# A nanobody meets a UTRA domain, side chain by side chain

The starting design is a 120-residue nanobody that lays its three binding loops across the β-strands of its target, a UTRA domain-containing protein from Actinomycetes. All structures and binding outcomes here are computed rather than measured.

Target sequence: MACAARYYRPEHVEGTPITDPKPGTATPGGGFAVLTVQGLEPDHMTETIRARMPTPEEVDELELPSGEPVVVLHRTTFTVEDVPVEFARGVHAASRFAWTYSFQIPD

Starting nanobody: QVQLQESGGGLVQPGGSLRLSCAASGSISDIDVMGWYRQDPGKGRELVALIIITGIIYYAGSVKGRFTISRDNAKNTVYLEMSSLKPEDTAVYYCNAITFDIKGTEHNFWGQGTQVTVSS

Backbone model:
Amino acid sequence: MACAARYYRPEHVEGTPITDPKPGTATPGGGFAVLTVQGLEPDHMTETIRARMPTPEEVDELELPSGEPVVVLHRTTFTVEDVPVEFARGVHAASRFAWTYSFQIPD
Amino acid sequence: QVQLQESGGGLVQPGGSLRLSCAASGSISDIDVMGWYRQDPGKGRELVALIIITGIIYYAGSVKGRFTISRDNAKNTVYLEMSSLKPEDTAVYYCNAITFDIKGTEHNFWGQGTQVTVSS
Repeated sequence: MACAARYYRPEHVEGTPITDPKPGTATPGGGFAVLTVQGLEPDHMTETIRARMPTPEEVDELELPSGEPVVVLHRTTFTVEDVPVEFARGVHAASRFAWTYSFQIPD
Repeated sequence: QVQLQESGGGLVQPGGSLRLSCAASGSISDIDVMGWYRQDPGKGRELVALIIITGIIYYAGSVKGRFTISRDNAKNTVYLEMSSLKPEDTAVYYCNAITFDIKGTEHNFWGQGTQVTVSS
């Protein structure tokens, strides 16, 4: 089972606390958009994480130092019947965020 | 700003096949979601299929197994291969594209539609 999303402060980045908005997306410039079909209950989600160099607009908006990459997170939320009901995209400064997952290994 | 151009609609007999195409042009950032909707006169638009930039695909139950969506990200083009067509598939088919700007605002774009008619 996947845990709820959580913010990680690795010991290797001491004195640099990662400050995130409330739940889900964790960057100041991260985006969130909802593709919602009324009356459908969320059941599960898929997250896809990709690193790339930022666009100039992302450098300015996120106040990125030279050479810092971004992490793009795409999240799609589904009903139990696998109907997509929410799609979100976030852009995260790579030095400020970590993702941690916990789950039981299935049989 | 994104402009969508559909093509490939037409008249076909039941059991036939058609391939719809939708090319996106204009100011291009990544297009996060592309898809197809269809509409009978006087009714709302029904989702047919979606394909997400990550490769996730969804089909409506009424078309699963008969329709195939694909995209060519280099050309910003989405395709809908329709086979085993039924009179119930008769509709105007609309291409849809969803982008997000840096502030996370969703932008939806629609084509003008292409008619698909399935009749003997």

Residues are numbered sequentially along each chain, not by an antibody scheme. In CDR1, binder Asp32 hydrogen-bonds to target His74, and both it and binder Val33 rest against target Phe87. CDR2 covers a patch that includes target Thr48, His74, Thr76, Val83 and Pro84. CDR3 meets target Phe87 and Arg89 and reaches Glu58 and Glu61 on a target helix.

Each candidate makes one or more replacements in the working design, the best so far, and is compared with it.

## Along CDR3

For binding to the target, E106I is predicted to be beneficial. Binder Glu106 has no lasting partner, whereas Ile106 lies against target Ala5, Arg6 and Tyr7. A branched hydrocarbon plausibly suits this strand's methyl group and aromatic ring better than a carboxylate, which is costly to take out of water. Elsewhere, binder Leu50 meets target Phe87 as binder Asp32 and Phe100 leave it, and binder Asn108 gains a hydrogen bond to target Tyr7. This candidate becomes the working design.

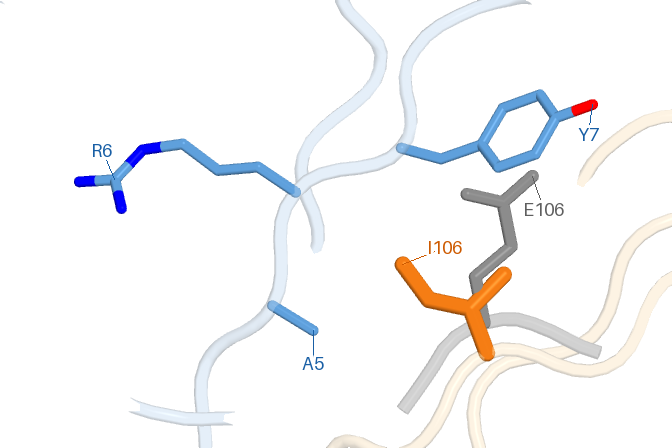
E106I beside target Ala5, Arg6 and Tyr7, with the old binder laid onto the new pose, the old side chain gray, the new one orange and target residues blue. In every panel, a dashed line is a polar contact in that particular model; the description keeps to bonds found in a majority of the models.

Introduced into this binder, I102K+K103Y is a major setback for predicted binding. Binder Ile102 touches target Glu57; as lysine, it forms a salt bridge with target Glu61 and a backbone hydrogen bond with target Arg6. But binder Lys103 already pairs with that glutamate, and tyrosine surrenders the pairing to graze target Ala26. The pose shifts, and the binder's framework loses contacts with target Arg9 and Glu11. A new salt bridge need not be a net gain, and the pair is dropped.

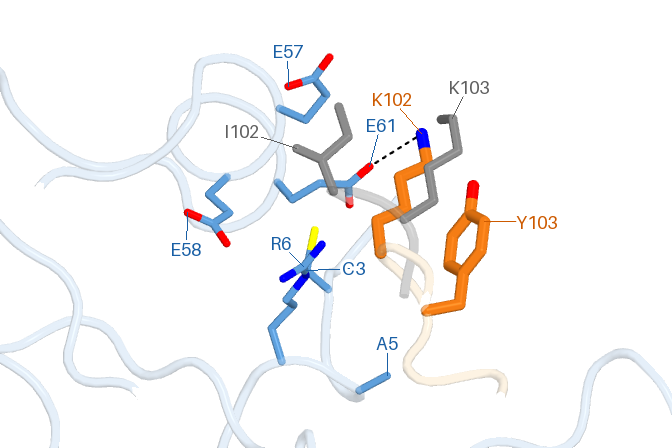
I102K+K103Y with nearby target residues, including Arg6, Glu57, Glu58 and Glu61.

Following H107N, computed affinity is about the same as in the working design. Neither histidine nor asparagine at binder position 107 keeps a contact with the target, which probably explains the indifference. His107 stays.

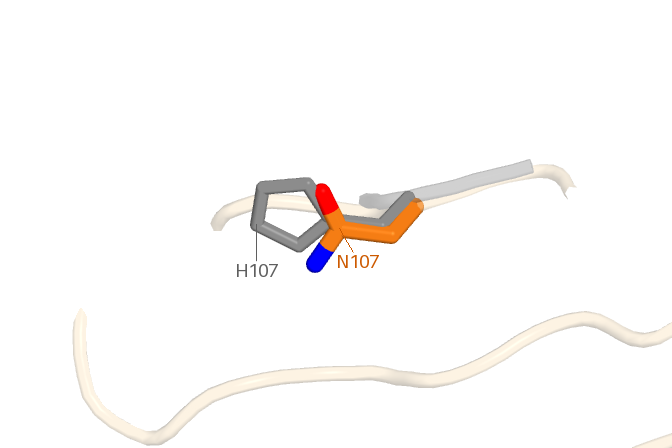
H107N, with no target residue close enough to be drawn.

The next replacement is D101Y, and the predicted outcome for binding is essentially no change. Binder Asp101 has a backbone hydrogen bond with target Arg89, which Tyr101 only brushes. Meanwhile, binder Phe100 gains contact with target Phe87 and Ala88, and binder Ile102 with target Cys3. The gains may offset the loss, and the working design keeps Asp101.

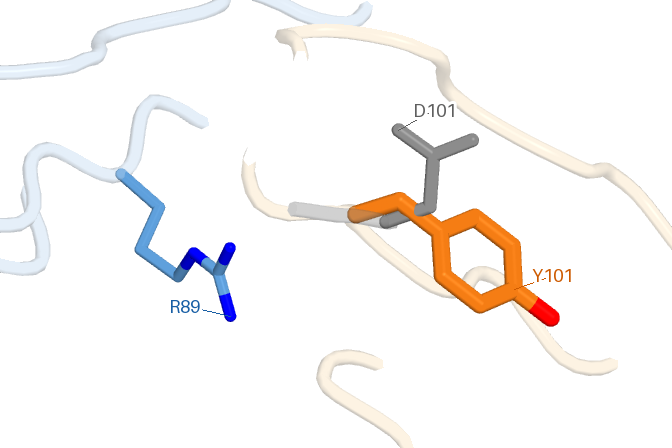
D101Y next to target Arg89.

## Where CDR1 and CDR3 meet the target

The model says V33I strengthens the interface. Binder Val33 touches target Phe87; isoleucine, one carbon larger, keeps that contact and also reaches target Tyr7. Filling the space between these aromatic rings is the likely benefit, even though binder Asn108 loses its hydrogen bond to target Tyr7. V33I joins E106I in the working design.

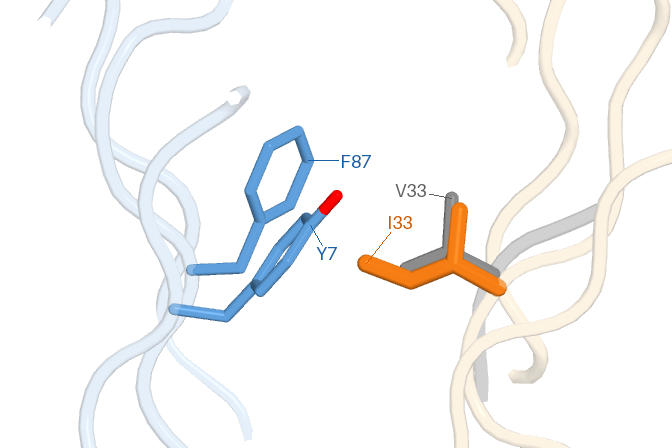
V33I with target Tyr7 and Phe87.

Predicted affinity after I102V+N108D stands above that of the working design. Binder Val102 sits against target Glu57, Glu58 and Glu61 just as isoleucine does, and binder Asp108, like asparagine, only skims target Tyr7 and Pro10. One replacement trims a carbon and the other adds a negative charge, but the contacts do not explain the gain, and neither can be credited alone. Both are carried forward.

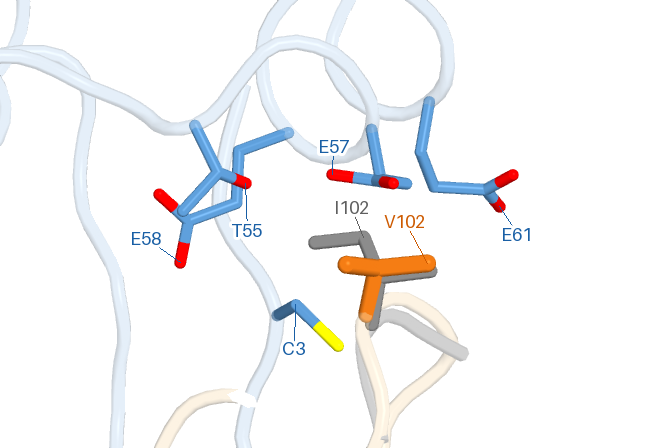
I102V with target Cys3, Thr55, Glu57, Glu58 and Glu61.

## The CDR2 patch

For modelled binding, I52L+Y58Q is harmful. Binder Leu52 retains isoleucine's contacts with target Thr76 and Phe87. Binder Tyr58 lies across target Val83 and Pro84, while glutamine keeps the proline, loses the valine and hydrogen-bonds to target Arg9. Nearby, binder Leu50 moves from target Phe87 to Arg9. An exposed hydrogen bond may be poor payment for a ring's packing, although the changed branching at position 52 could also matter. Neither replacement is kept.

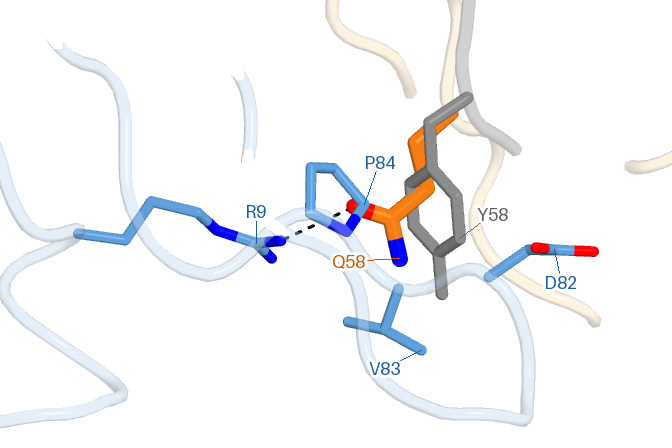
Y58Q among target Arg9, Asp82, Val83 and Pro84.

Placed in the working design, T54K is a severe setback for predicted binding. Binder Thr54 nestles against target Thr48 and His74. Lysine keeps the first contact, loses the second and brings its positive charge close to target Arg50. Repulsion and a poorer fit are the likely causes, so threonine remains.

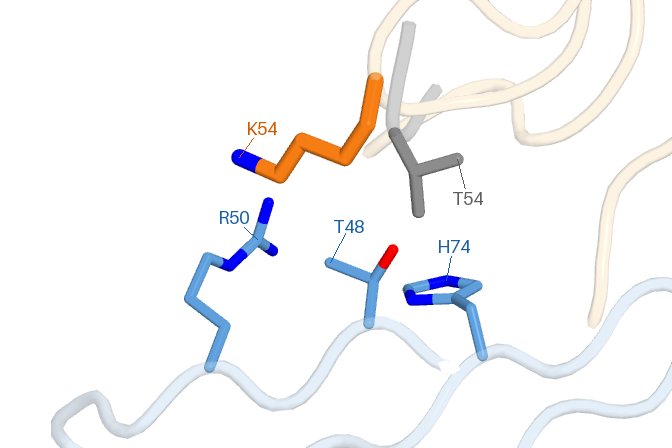
T54K with target Thr48, Arg50 and His74.

With Y58H, expected affinity for the target is maintained. Binder His58 covers target Val83 and Pro84 as tyrosine does. Together with the glutamine candidate, this suggests that a flat ring suits this target loop and that tyrosine's hydroxyl is dispensable. With no clear gain, Tyr58 stays.

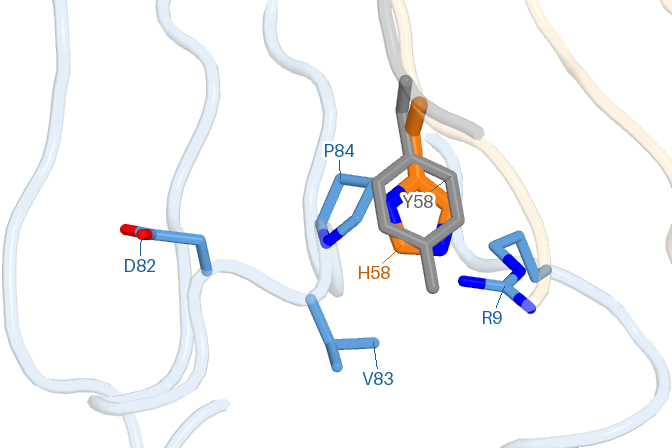
Y58H beside target Arg9, Asp82, Val83 and Pro84.

## CDR1 and the loops beside it

The binder next receives D32N+L50N, and predicted binding declines steeply. In the working design, binder Asp32 hydrogen-bonds to target His74 and forms a salt bridge with target Arg89. Neutral asparagine keeps the hydrogen bond but not the bridge. At binder position 50, leucine's contact with target Phe87 gives way to glancing contacts with target Phe78 and Pro84, and the pose shifts. Lost charge pairing and lost hydrophobic cover could both contribute. The pair is set aside.

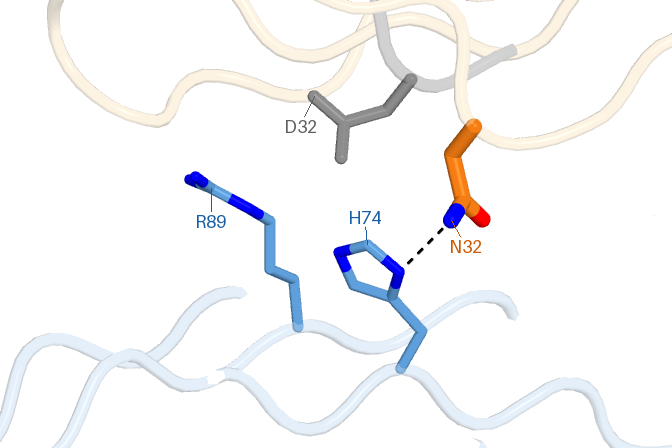
D32N with target His74 and Arg89.

According to the model, D32Y+T54V weakens the interface. Binder Tyr32 leans on target His74 without aspartate's hydrogen bond or its salt bridge to target Arg89. Binder Val54, similar to threonine in shape, still touches target Thr48 and His74, but binder Ile53 loses that histidine. The missing polar interactions are the more visible suspect, though valine is not tested alone. The working design is unchanged.

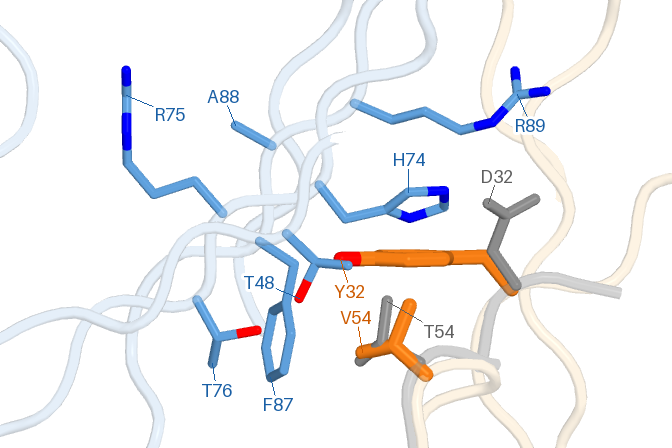
D32Y+T54V with target residues including Thr48, His74, Phe87 and Arg89.

Computed affinity after I33S+F100M stands far below that of the working design. Binder Ser33 hydrogen-bonds to target Tyr7 but gives up isoleucine's packing against that ring and target Phe87. Binder Met100 keeps phenylalanine's partners, target Ala5, Tyr7 and Arg89, with a backbone hydrogen bond to the arginine, while binder Asp32 loses its salt bridge. Less nonpolar bulk around the target's aromatic rings is a plausible cause, and both replacements are discarded.

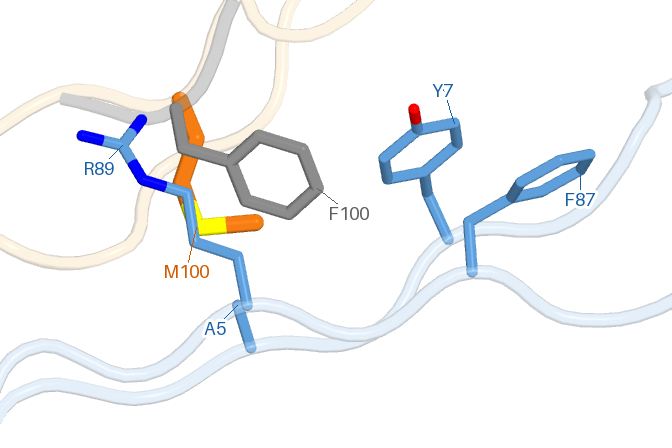
F100M among target Ala5, Tyr7, Phe87 and Arg89.

## Around the target's N-terminal strand

For binding, I106M+D108L is predicted to be very harmful. The nanobody adopts a different pose. Where binder Ile106 lies on target Ala5 and Tyr7, methionine merely grazes target Val13, Pro28 and Gly29. Binder position 108 leaves the vicinity of target Tyr7 and Pro10 for a backbone-to-backbone hydrogen bond with target Ala26. With the whole binder relocated, the cost cannot be assigned to either side chain, and neither is kept.

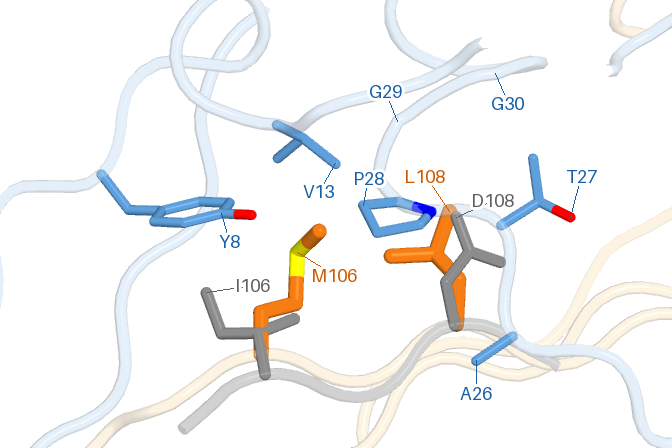
I106M+D108L near target Val13, Ala26, Pro28 and Gly29, with the old binder laid onto the new pose.

On its own, I98L is a setback for modelled binding. Both isomers touch target Tyr7, but with leucine, binder Ile33 loses that ring and binder Tyr37 loses its hydrogen bond and packing with target Glu11. Moving a branch point seems enough to unsettle the neighbours, so the binder retains Ile98.

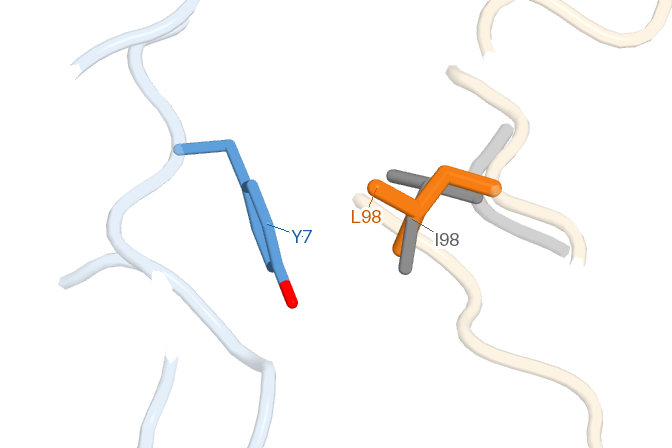
I98L next to target Tyr7.

Following D32N+G104L, predicted affinity decreases relative to the working design. Binder Gly104 scarcely reaches target Cys3, Ala5 and Pro23, whereas leucine settles against target Cys3 and Ala4. Binder Asn32 again keeps the hydrogen bond to target His74 and forfeits the salt bridge to target Arg89. The added packing may fail to repay the lost charge, or the loop may need glycine's flexibility. The pair is not adopted.

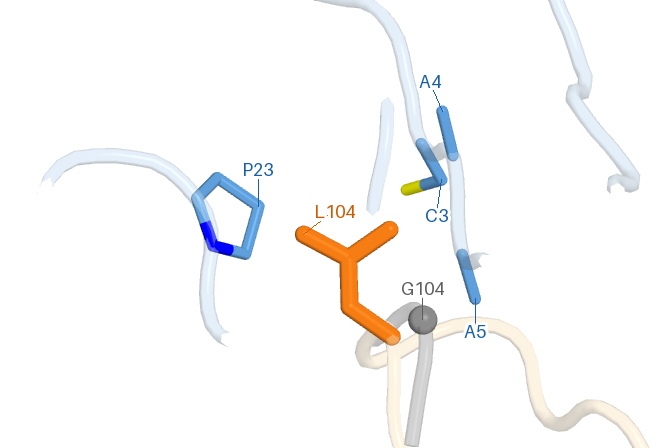
G104L with target Cys3, Ala4, Ala5 and Pro23.

Another candidate carries T105S, and the computed result is no real change in binding. Binder Thr105 only brushes target Pro23, and serine has no persistent contact, so the missing methyl group apparently contributes little. Thr105 stays.

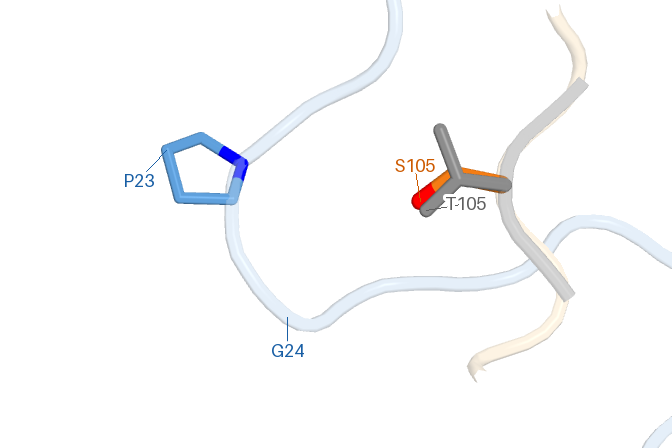
T105S near target Pro23 and Gly24.

The model indicates that L50W+T54S weakens the interface. Binder Trp50 exchanges leucine's contact with target Phe87 for target Tyr7, Arg9 and Pro84, while binder Ile33 loses target Tyr7. Binder Ser54 holds target Thr48 but lets go of His74, as does binder Ile53. The large indole may crowd its neighbours while serine leaves a gap. Although binder Asp32 and Phe100 pick up target Phe87, this candidate is left behind.

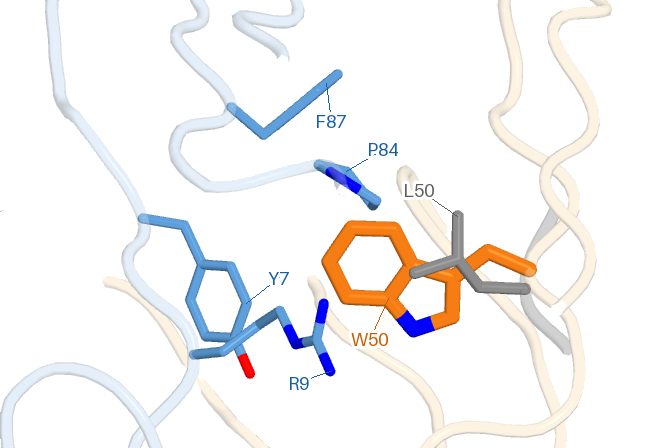
L50W among target Tyr7, Arg9, Pro84 and Phe87.

Expected affinity after F100L stands below that of the working design. Binder Leu100 keeps target Ala5 and Arg89 but trades Tyr7 for Phe87. Backbone hydrogen bonds to that arginine appear, yet binder Asp32 loses its bond to target His74, binder Leu47 loses target Arg9, and binder Ile106 loses target Ala5. The phenyl ring probably helps seat the surrounding residues, and it is retained.

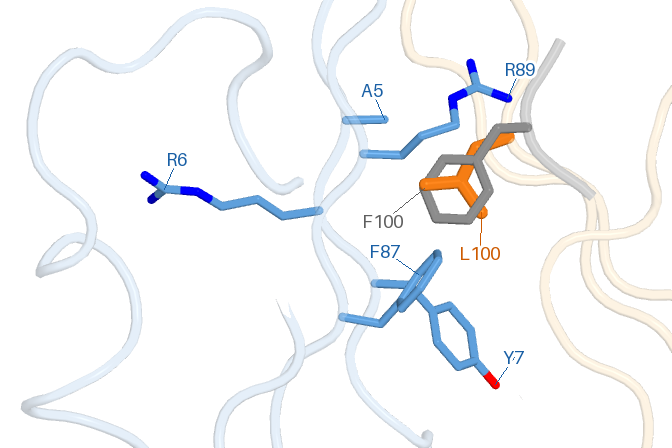
F100L with target Ala5, Arg6, Tyr7, Phe87 and Arg89.

## The whole interface

The best design overall carries V33I+I102V+E106I+N108D. It is predicted to bind far better than the starting nanobody, with moderate confidence in the modelled interface.

Final nanobody: QVQLQESGGGLVQPGGSLRLSCAASGSISDIDIMGWYRQDPGKGRELVALIIITGIIYYAGSVKGRFTISRDNAKNTVYLEMSSLKPEDTAVYYCNAITFDVKGTIHDFWGQGTQVTVSS

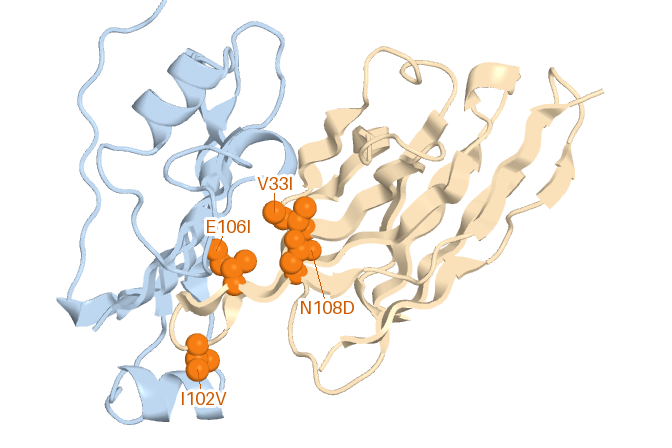
The final complex, with the target pale blue, the binder pale orange and side chains that differ from the start as orange spheres.

The predictions favor closely fitted hydrophobic side chains over target Ala5, Tyr7 and Phe87. Binder Ile33, Leu50, Ile52, Ile98, Phe100 and Ile106 supply that cover. Single replacements give the clearest support to isoleucine at 33, 98 and 106 and phenylalanine at 100. Shape matters, since even leucine falls short at 98 and 100.

Around that core, they favor binder Asp32 facing target His74 and Arg89, a compact threonine at binder position 54, and a ring at 58 over target Val83 and Pro84. Binder Val102 and Lys103 meet the target's acidic helix, while framework Tyr37 and Leu47 meet target Glu11 and Arg9. The evidence for binder Asp32, Val102, Lys103 and Asp108 comes only from paired replacements, so it is less direct. Binder positions 101, 105 and 107 tolerate the replacements tried.

The predictions argue against putting positive charge near target Arg50, removing the acid that pairs with target Arg89, and placing small polar side chains against the target's aromatic rings. Above all, they favor replacements that add nonpolar contact around target Tyr7 while keeping the neighbouring residues seated.